The target is a bacterial protein containing an antitoxin SocA-like Panacea domain. Its binding site is a largely helical surface, rich in acidic side chains, that also takes in nearby loops and both ends of the chain.

Target sequence: MADVFDVSAYILKKAGPMTAMKLQKLVYYSQAWSLVWDESPLFDERIEAWANGPVCPDLYFEHQGQFTVSREPKGDAKALTKDERETVDAILKHYGNKRAHWLSDLTHKEDPWRNARRGLPDGVRSNRVISHASMAEFYGNL

Starting antibody Fv: VH: QVQLQESGPGLVKPSETLSLTCTVSGFSKTSQFIHWVRQAPGKGLEWLGVILTPNHALYNTPFTSRLTISVDTSKNQFSLKLSSVTAADTAVYYCARLGRRRSAHWGQGTLVTVSS VL: EIVLTQSPDFQSVTPKEKVTITCRASQSVEDLLHWYQQKPDQSPKLLIKHASELASGIPSRFSGSGSGTDFTLTINSLEAEDAATYYCQQVPTIRRTFGQGTKLEIK

A model of the two together, with the target as the first chain:
Amino acid sequence: MADVFDVSAYILKKAGPMTAMKLQKLVYYSQAWSLVWDESPLFDERIEAWANGPVCPDLYFEHQGQFTVSREPKGDAKALTKDERETVDAILKHYGNKRAHWLSDLTHKEDPWRNARRGLPDGVRSNRVISHASMAEFYGNL
Amino acid sequence: QVQLQESGPGLVKPSETLSLTCTVSGFSKTSQFIHWVRQAPGKGLEWLGVILTPNHALYNTPFTSRLTISVDTSKNQFSLKLSSVTAADTAVYYCARLGRRRSAHWGQGTLVTVSS
Amino acid sequence: EIVLTQSPDFQSVTPKEKVTITCRASQSVEDLLHWYQQKPDQSPKLLIKHASELASGIPSRFSGSGSGTDFTLTINSLEAEDAATYYCQQVPTIRRTFGQGTKLEIK
């Protein structure tokens, strides 16, 4: 099974360097749409509802101190199956030309992030998990 | 290789609860969405629901009051319970893994007859 | 809910003929439509995925076409073993729906 670092490595290989914030959003959408299209996660690492949108903390920690990420040495892009690569390719085609803030703003309008933050003031730190069921239910009914 | 197999009693009396088990093997992932579909004799395929996590299932609207879908993740064992059955619930019941891009995997189906 | 309507409900066919079956969706599903074949006393078998891609092991006499709301399954030279019921299935939503089915019989 691939991990989040493998997915990140694949994204960077296909799309080149990007901000850590943009990479997080593309990783989030890749997981969300894998759950919808293949009914299977791309990776097991959790995604949390942080103030600026969905974040995988394991990936965040790896990129700490980097504004732009160009390589993912902990990941192997070849670990993705053909179906998994097709999912990420579709995400890059649809979202890859969007700016990081545009993607962040989009996630703030969508139930998975909003419901995980229910009851929290705007901007407050949170480590509440965005569940696979929440992602699959919302994006699978669009 | 993914394999699914349904099991349970073939005969259920009216007003009782129909209870089925689906055993799934050959998956390497920790999360598996398993669907239940039934087919009344001579009729088409009817989607019943899907289990997303142990605590979250989605049901076809007509069944929300009678149907429970669950999973025991320690055994990779999925269950369907349909309460207050009538003759209209006589059908072949399938469990299945239905992905958009993956090959679909269906169990063999098990016939459940609701009769006195 | 996405409703799928197949046509015809039933067709009596002769071996070697070209047979077409249609499926119309109540709203666009892009190319995210599957076709299944079901023979008596068997589970459904995936024939066509994504409107036009043959599933593994399916004979080339089967083909699919269409996008959006209108889809067609074609059997170019019918074999006796193709007598079965055929279903379309929409895929973009987790809540699956199937067409009502098209039964082909050999005569």

Numbering is sequential along each chain. Binder residues are marked heavy or light, and all others belong to the target. Every structure and outcome here is computed, and none has been confirmed by experiment. Each variant is built on and compared with the current lead, initially the starting design.

## Heavy Lys29 to Ile

Heavy Lys29, in CDR-H1, rests against the target's Met1 and forms a salt bridge with Glu84. The computed binding outlook for a swap to Ile is likely neutral.

Isoleucine keeps no steady target contact, which suggests that the lysine's contacts add little in this setting. The starting design remains the lead.

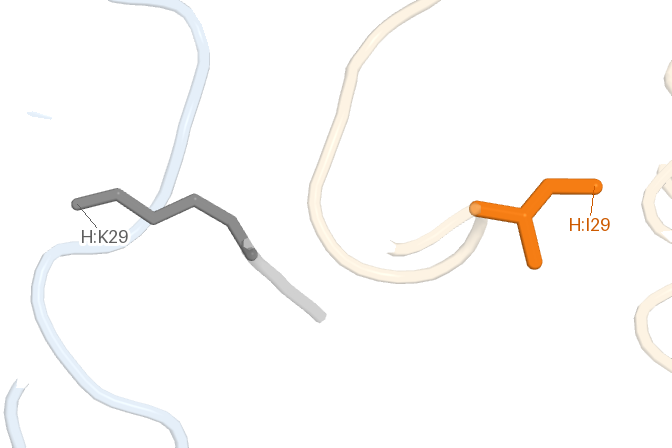
Heavy Lys29 to Ile, with the old side chain gray and the new one orange; target residues, blue in other close-ups, are too distant to appear. Here and below, any dashes link polar atoms that lie close in one sampled model; the discussion ignores those that don't recur across predictions.

## Heavy His56 to Ile, light Thr93 to Tyr

Heavy His56, in CDR-H2, touches Ala133 and hydrogen-bonds to Glu137, while light Thr93, in CDR-L3, grazes Gly140. The predicted effect of swapping them to Ile and Tyr is that binding gets much weaker.

This variant cannot be placed reliably on the target and is dropped. Isoleucine cannot hydrogen-bond through its side chain and tyrosine may crowd the site, but neither swap can be singled out.

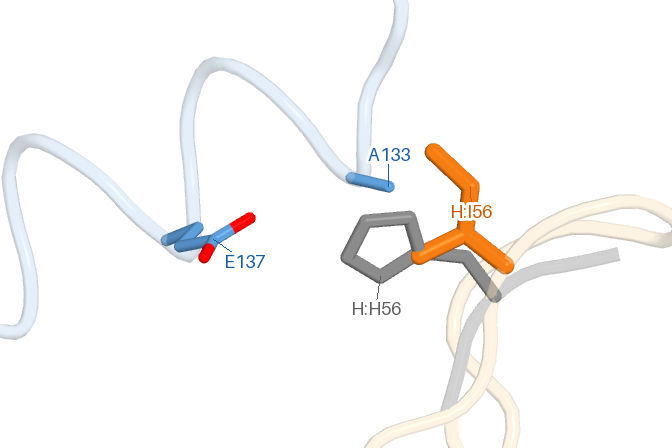
Heavy His56 to Ile, with target Ala133 and Glu137.

## Heavy Leu58 to Tyr

Heavy Leu58, also in CDR-H2, lies against Glu137. With Tyr here, binding is predicted to hold steady.

Tyrosine keeps that packing and adds a hydrogen bond to Glu137. Other contacts appear nearby, while heavy Arg101 loses its bond to Thr87. Gains and losses may offset each other, and the lead is unchanged.

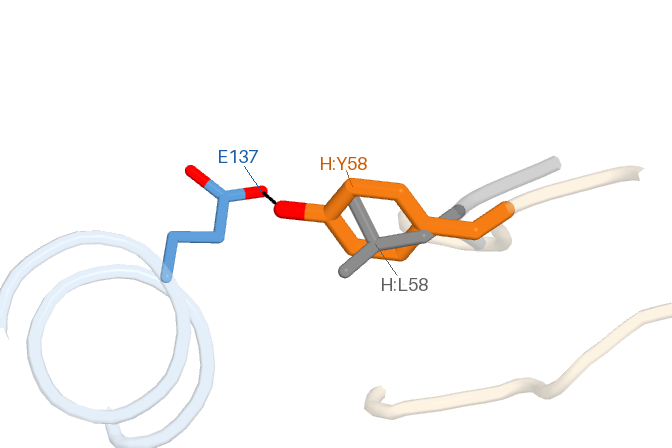
Heavy Leu58 to Tyr, with target Glu137.

## Heavy Gly99 to Pro

Heavy Gly99, in CDR-H3, only brushes Trp37 and Asp38. Assuming the binder acquires Pro here, the complex is expected to be far more stable.

Proline packs against Asp38, and heavy Arg97, heavy Arg100 and heavy Arg102 gain hydrogen bonds to the backbones of Glu39, Gly140 and Asp83, respectively. Heavy Arg101 loses its bond to Thr87. Glycine is flexible whereas proline restricts the backbone, so the swap plausibly holds the loop in a shape that presents its arginines well. This variant becomes the current lead.

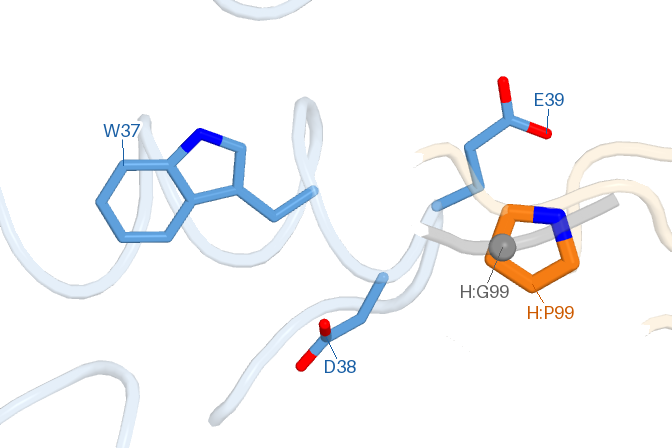
Heavy Gly99 to Pro, with target Trp37, Asp38 and Glu39.

## Heavy Ser31 to Val, heavy Arg100 to Thr

Heavy Ser31, in CDR-H1, lightly touches Pro41 and His132. Heavy Arg100 lies against Val36 and Trp37, pairs backbones with Trp37 and hydrogen-bonds to the Gly140 backbone. After swaps to Val and Thr, respectively, the predicted affinity is lower.

Valine grazes Pro41. Threonine bonds to the Trp37 backbone but gives up the packing and the Gly140 bond. Its shorter reach may be responsible, though valine could contribute. Neither swap is kept.

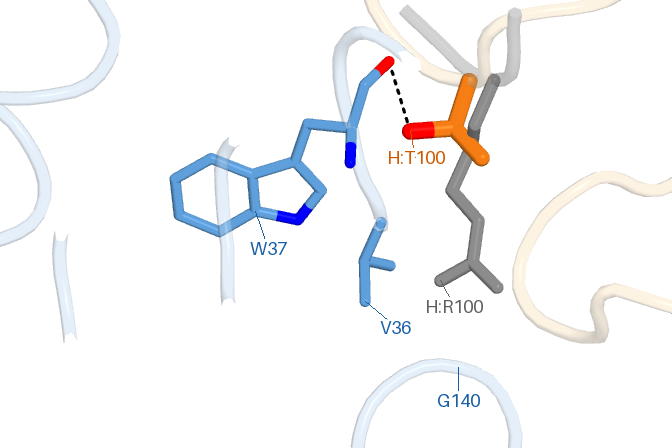
Heavy Arg100 to Thr, with target Val36, Trp37 and Gly140.

## Light Ile94 to Thr

Light Ile94, in CDR-L3, sits against Ala136. For a swap to Thr, the modelled binding outlook is likely neutral.

The smaller, polar threonine only skims Ala136, Glu137, Gly140 and Asn141. New contacts from heavy Lys29 and heavy Arg100 may compensate for the lost packing. The lead keeps isoleucine.

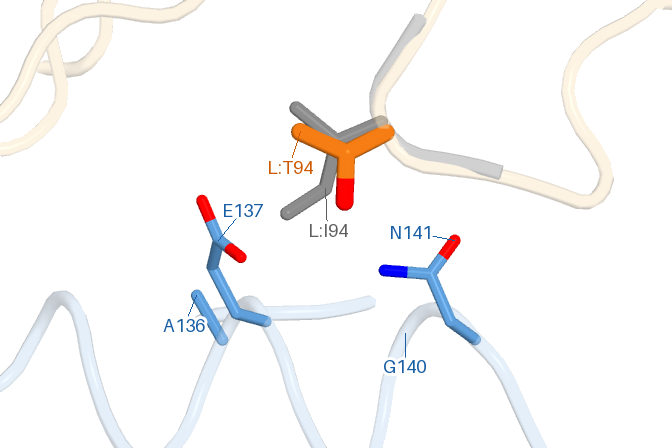
Light Ile94 to Thr, with target Ala136, Glu137, Gly140 and Asn141.

## Heavy Arg102 to Tyr, light Arg96 to His

Heavy Arg102, in CDR-H3, forms salt bridges with Asp38, Asp83 and Glu86 and hydrogen-bonds to Thr87. Light Arg96, in CDR-L3, forms a salt bridge with Glu39. The predicted effect of swapping them to Tyr and His is that binding gets much weaker.

Tyrosine still packs and hydrogen-bonds in the acidic patch, while histidine hardly reaches Glu39. Losing the salt bridges at both positions probably explains the result, though their shares cannot be separated. Both arginines stay.

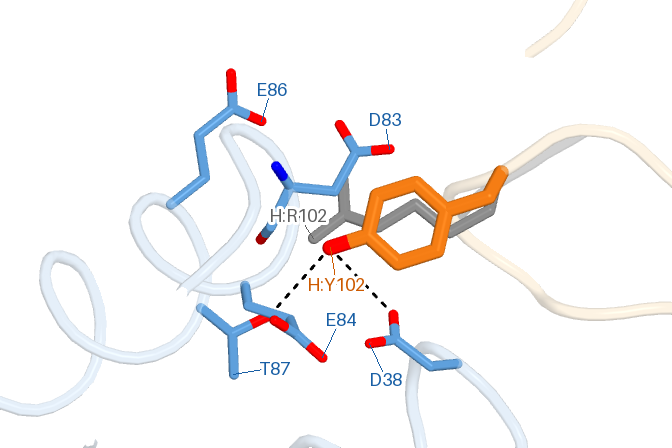
Heavy Arg102 to Tyr, with target Asp38, Asp83, Glu84, Glu86 and Thr87.

## Heavy Arg100 to Gly

Heavy Arg100 spans from Val36 and Trp37 to the Gly140 backbone. With Gly in its place, modelled binding weakens sharply.

Only the backbone pairing with Trp37 survives here, and heavy Arg102 loses its salt bridge to Glu86. Removing the side chain probably both costs direct contacts and loosens the loop. The swap is dropped.

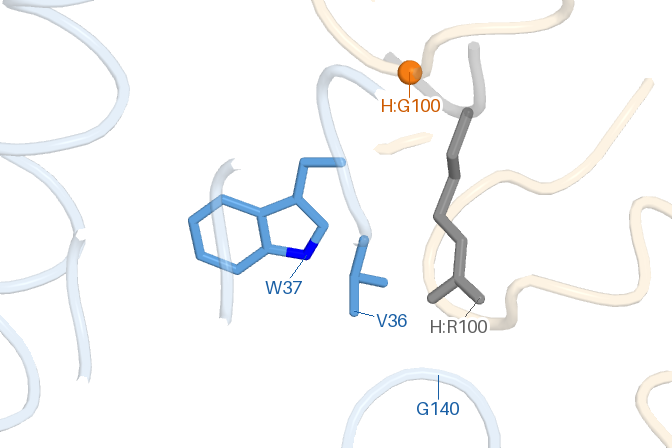
Heavy Arg100 to Gly, with target Val36, Trp37 and Gly140.

## Heavy Arg102 to His

Heavy Arg102 sets its positive charge among Asp38, Asp83 and Glu86. Assuming the binder acquires His here, the complex is predicted to be less stable.

Histidine touches and hydrogen-bonds to both aspartates but forms no salt bridges, and heavy Arg97 loses its bond to Glu39. A shorter, mostly neutral side chain appears to suit this acidic cluster less well. The lead stands.

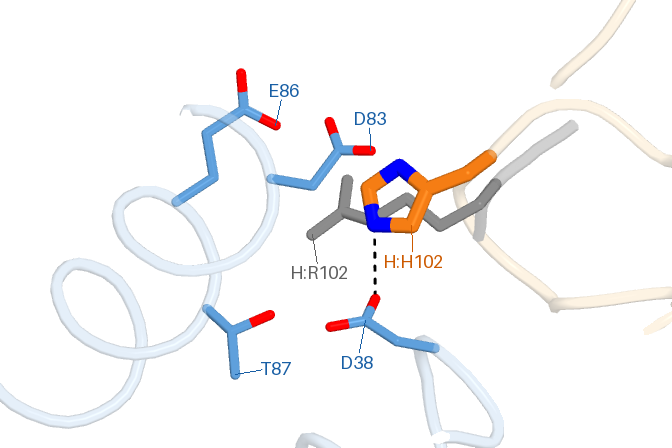
Heavy Arg102 to His, with target Asp38, Asp83, Glu86 and Thr87.

## Heavy Arg101 to Tyr

Heavy Arg101, in CDR-H3, leans on Trp37 and shares a backbone hydrogen bond with it. After a swap to Tyr, the computed affinity is lower.

Tyrosine retains both interactions, so the contacts do not explain the loss. Arginine may supply a longer-range attraction to the acidic surface, and it stays in the lead.

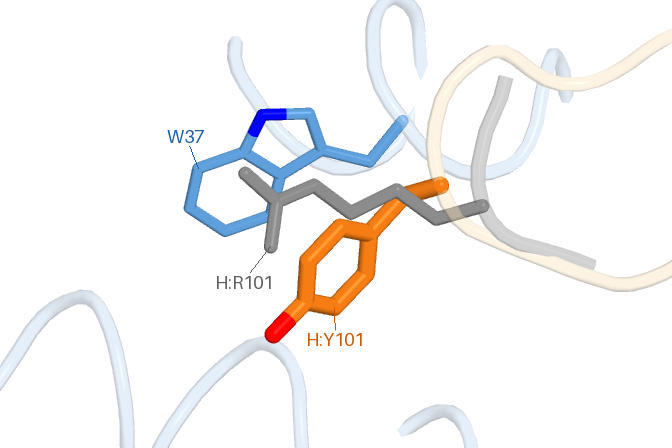
Heavy Arg101 to Tyr, with target Trp37.

## Heavy Thr53 to Glu

Heavy Thr53, in CDR-H2, makes only glancing contact with Ala133. The computed binding outlook for a swap to Glu is likely positive.

Glutamate packs against Ala133 and hydrogen-bonds to its backbone. Ala133 lies near the start of a helix, where exposed backbone NH groups can welcome a carboxylate, which may explain why an acid fits on this acidic target. The swap joins heavy Pro99 in the current lead.

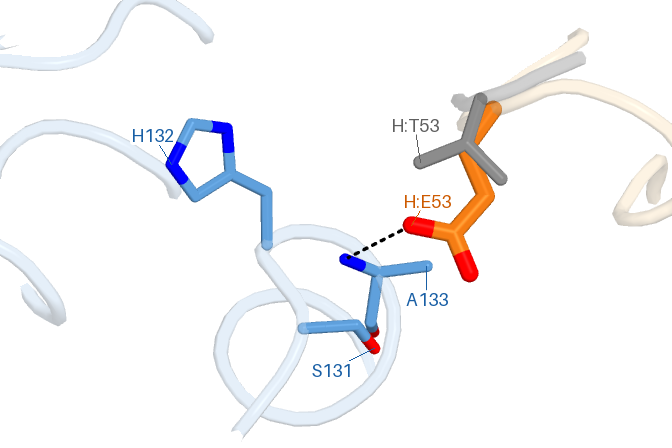
Heavy Thr53 to Glu, with target Ser131, His132 and Ala133.

## Heavy Ser28 to Tyr, heavy Pro99 to Arg

Heavy Ser28, in CDR-H1, touches Met1, and heavy Pro99 rests on Asp38. The expected effect of swapping them to Tyr and Arg is that binding gets far weaker.

Tyrosine only brushes Met1. Arginine still lies against Asp38 but forms no salt bridge, and heavy Arg97 loses its bond to Glu39. Losing proline's restraint is a plausible cause, although the paired swap prevents a firm assignment. Neither is kept.

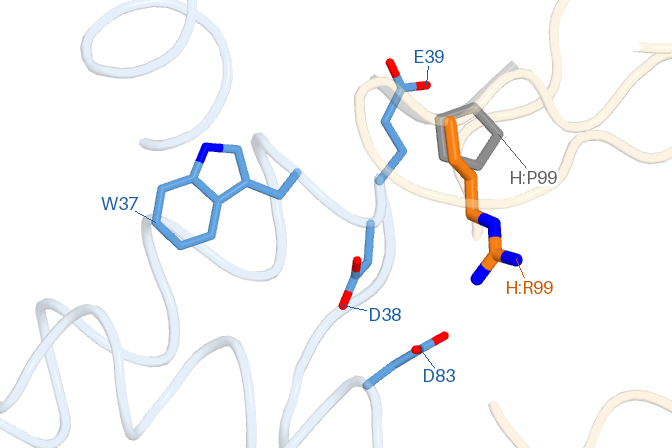
Heavy Pro99 to Arg, with target Trp37, Asp38, Glu39 and Asp83.

## Heavy Arg101 to Lys, heavy Arg102 to Gly

Heavy Arg101 contacts Trp37, while heavy Arg102 engages Asp38, Asp83, Glu86 and Thr87. With Lys and Gly in their respective places, binding is predicted to weaken.

Lysine preserves the charge and the Trp37 contacts, whereas glycine has no lasting contact with the target. That points toward the vacated acidic patch as the cause, without clearing lysine. The lead is unchanged.

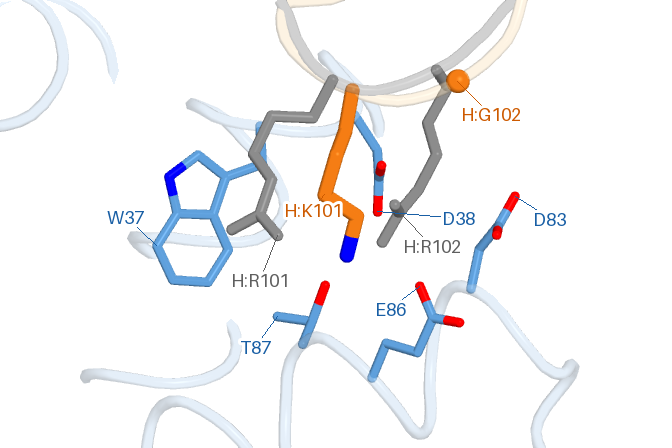
Heavy Arg101 to Lys and heavy Arg102 to Gly, with target Trp37, Asp38, Asp83, Glu86 and Thr87.

## Heavy Arg100 to Tyr

In the current lead, heavy Arg100 packs against Trp37 and bonds to the backbones of Trp37 and Gly140. Assuming the binder acquires Tyr here, the modelled complex will be less stable.

Tyrosine keeps both Trp37 contacts but misses Gly140, and heavy Glu53 loses its bond to Ala133. Like threonine and glycine, it lacks arginine's charge and long polar reach, which bulk alone seems unable to replace. Arginine is retained.

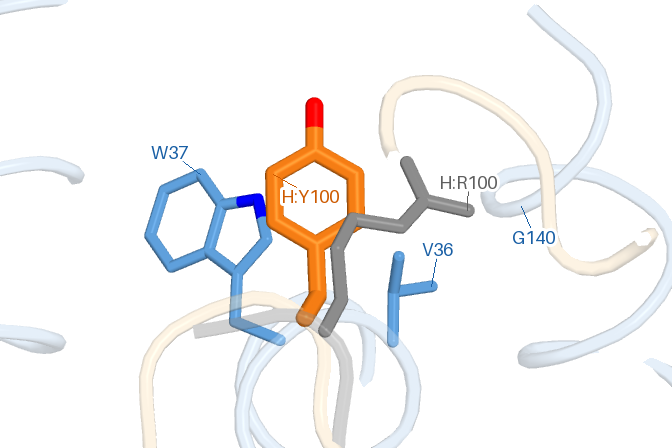
Heavy Arg100 to Tyr, with target Val36, Trp37 and Gly140.

## Heavy Ser31 to Phe, light Pro92 to Lys

Heavy Ser31 now touches Pro41 and hydrogen-bonds to His132, while light Pro92, in CDR-L3, grazes Gly140. After swaps to Phe and Lys, respectively, the predicted affinity is higher.

Phenylalanine only skims Ser40 and Pro41, but heavy Phe33 and heavy Pro99 gain contacts with Glu39. Lysine hydrogen-bonds to the backbone of Leu142, the target's last residue. The gain could come from that bond, a resettling of CDR-H1, or both. Both swaps are carried forward.

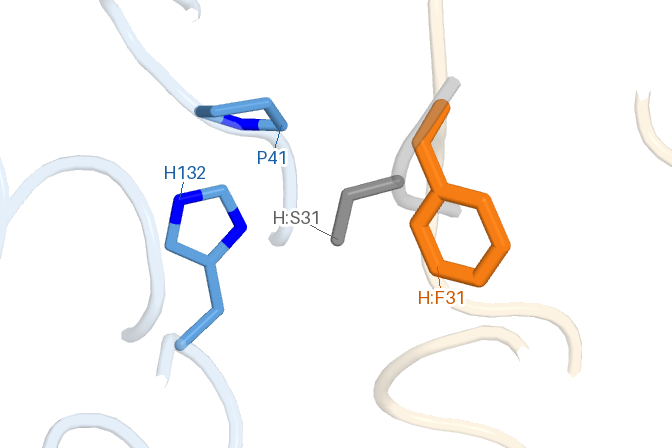
Heavy Ser31 to Phe, with target Pro41 and His132.

## The resulting design

The best design combines heavy Ser31 to Phe, heavy Thr53 to Glu, heavy Gly99 to Pro and light Pro92 to Lys. Its interface is confidently modelled, and it is predicted to bind far better than the start.

Final sequence: VH: QVQLQESGPGLVKPSETLSLTCTVSGFSKTFQFIHWVRQAPGKGLEWLGVILEPNHALYNTPFTSRLTISVDTSKNQFSLKLSSVTAADTAVYYCARLPRRRSAHWGQGTLVTVSS VL: EIVLTQSPDFQSVTPKEKVTITCRASQSVEDLLHWYQQKPDQSPKLLIKHASELASGIPSRFSGSGSGTDFTLTINSLEAEDAATYYCQQVKTIRRTFGQGTKLEIK

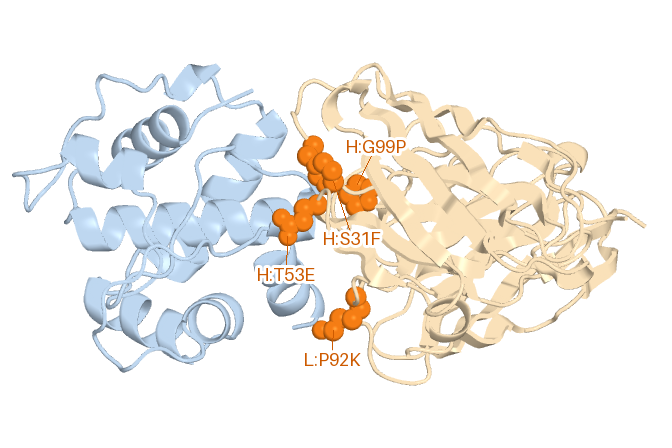
The whole complex, with the target pale blue, the binder pale orange and the side chains that differ from the start as orange spheres.

Against this target, the predictions favor a restrained, positively charged CDR-H3. That means proline at heavy 99, arginines at heavy 100 and 101 along Trp37, and arginine at heavy 102 among Asp38, Asp83 and Glu86. Beside this core, heavy Phe33, heavy His35 and light Arg96 surround Glu39, and heavy His56 bonds to Glu137, though none was varied alone. At the edges, the predictions favor glutamate at heavy 53 reaching the Ala133 backbone and, as a pair, phenylalanine at heavy 31 with lysine at light 92.

Heavy 29, heavy 58 and light 94 each tolerate the one swap tried, without predicted gain. The predictions weigh against changes that trade the arginines at heavy 100 to 102 for short or aromatic side chains, and probably against those that give up heavy Pro99 or the salt bridge to Glu39.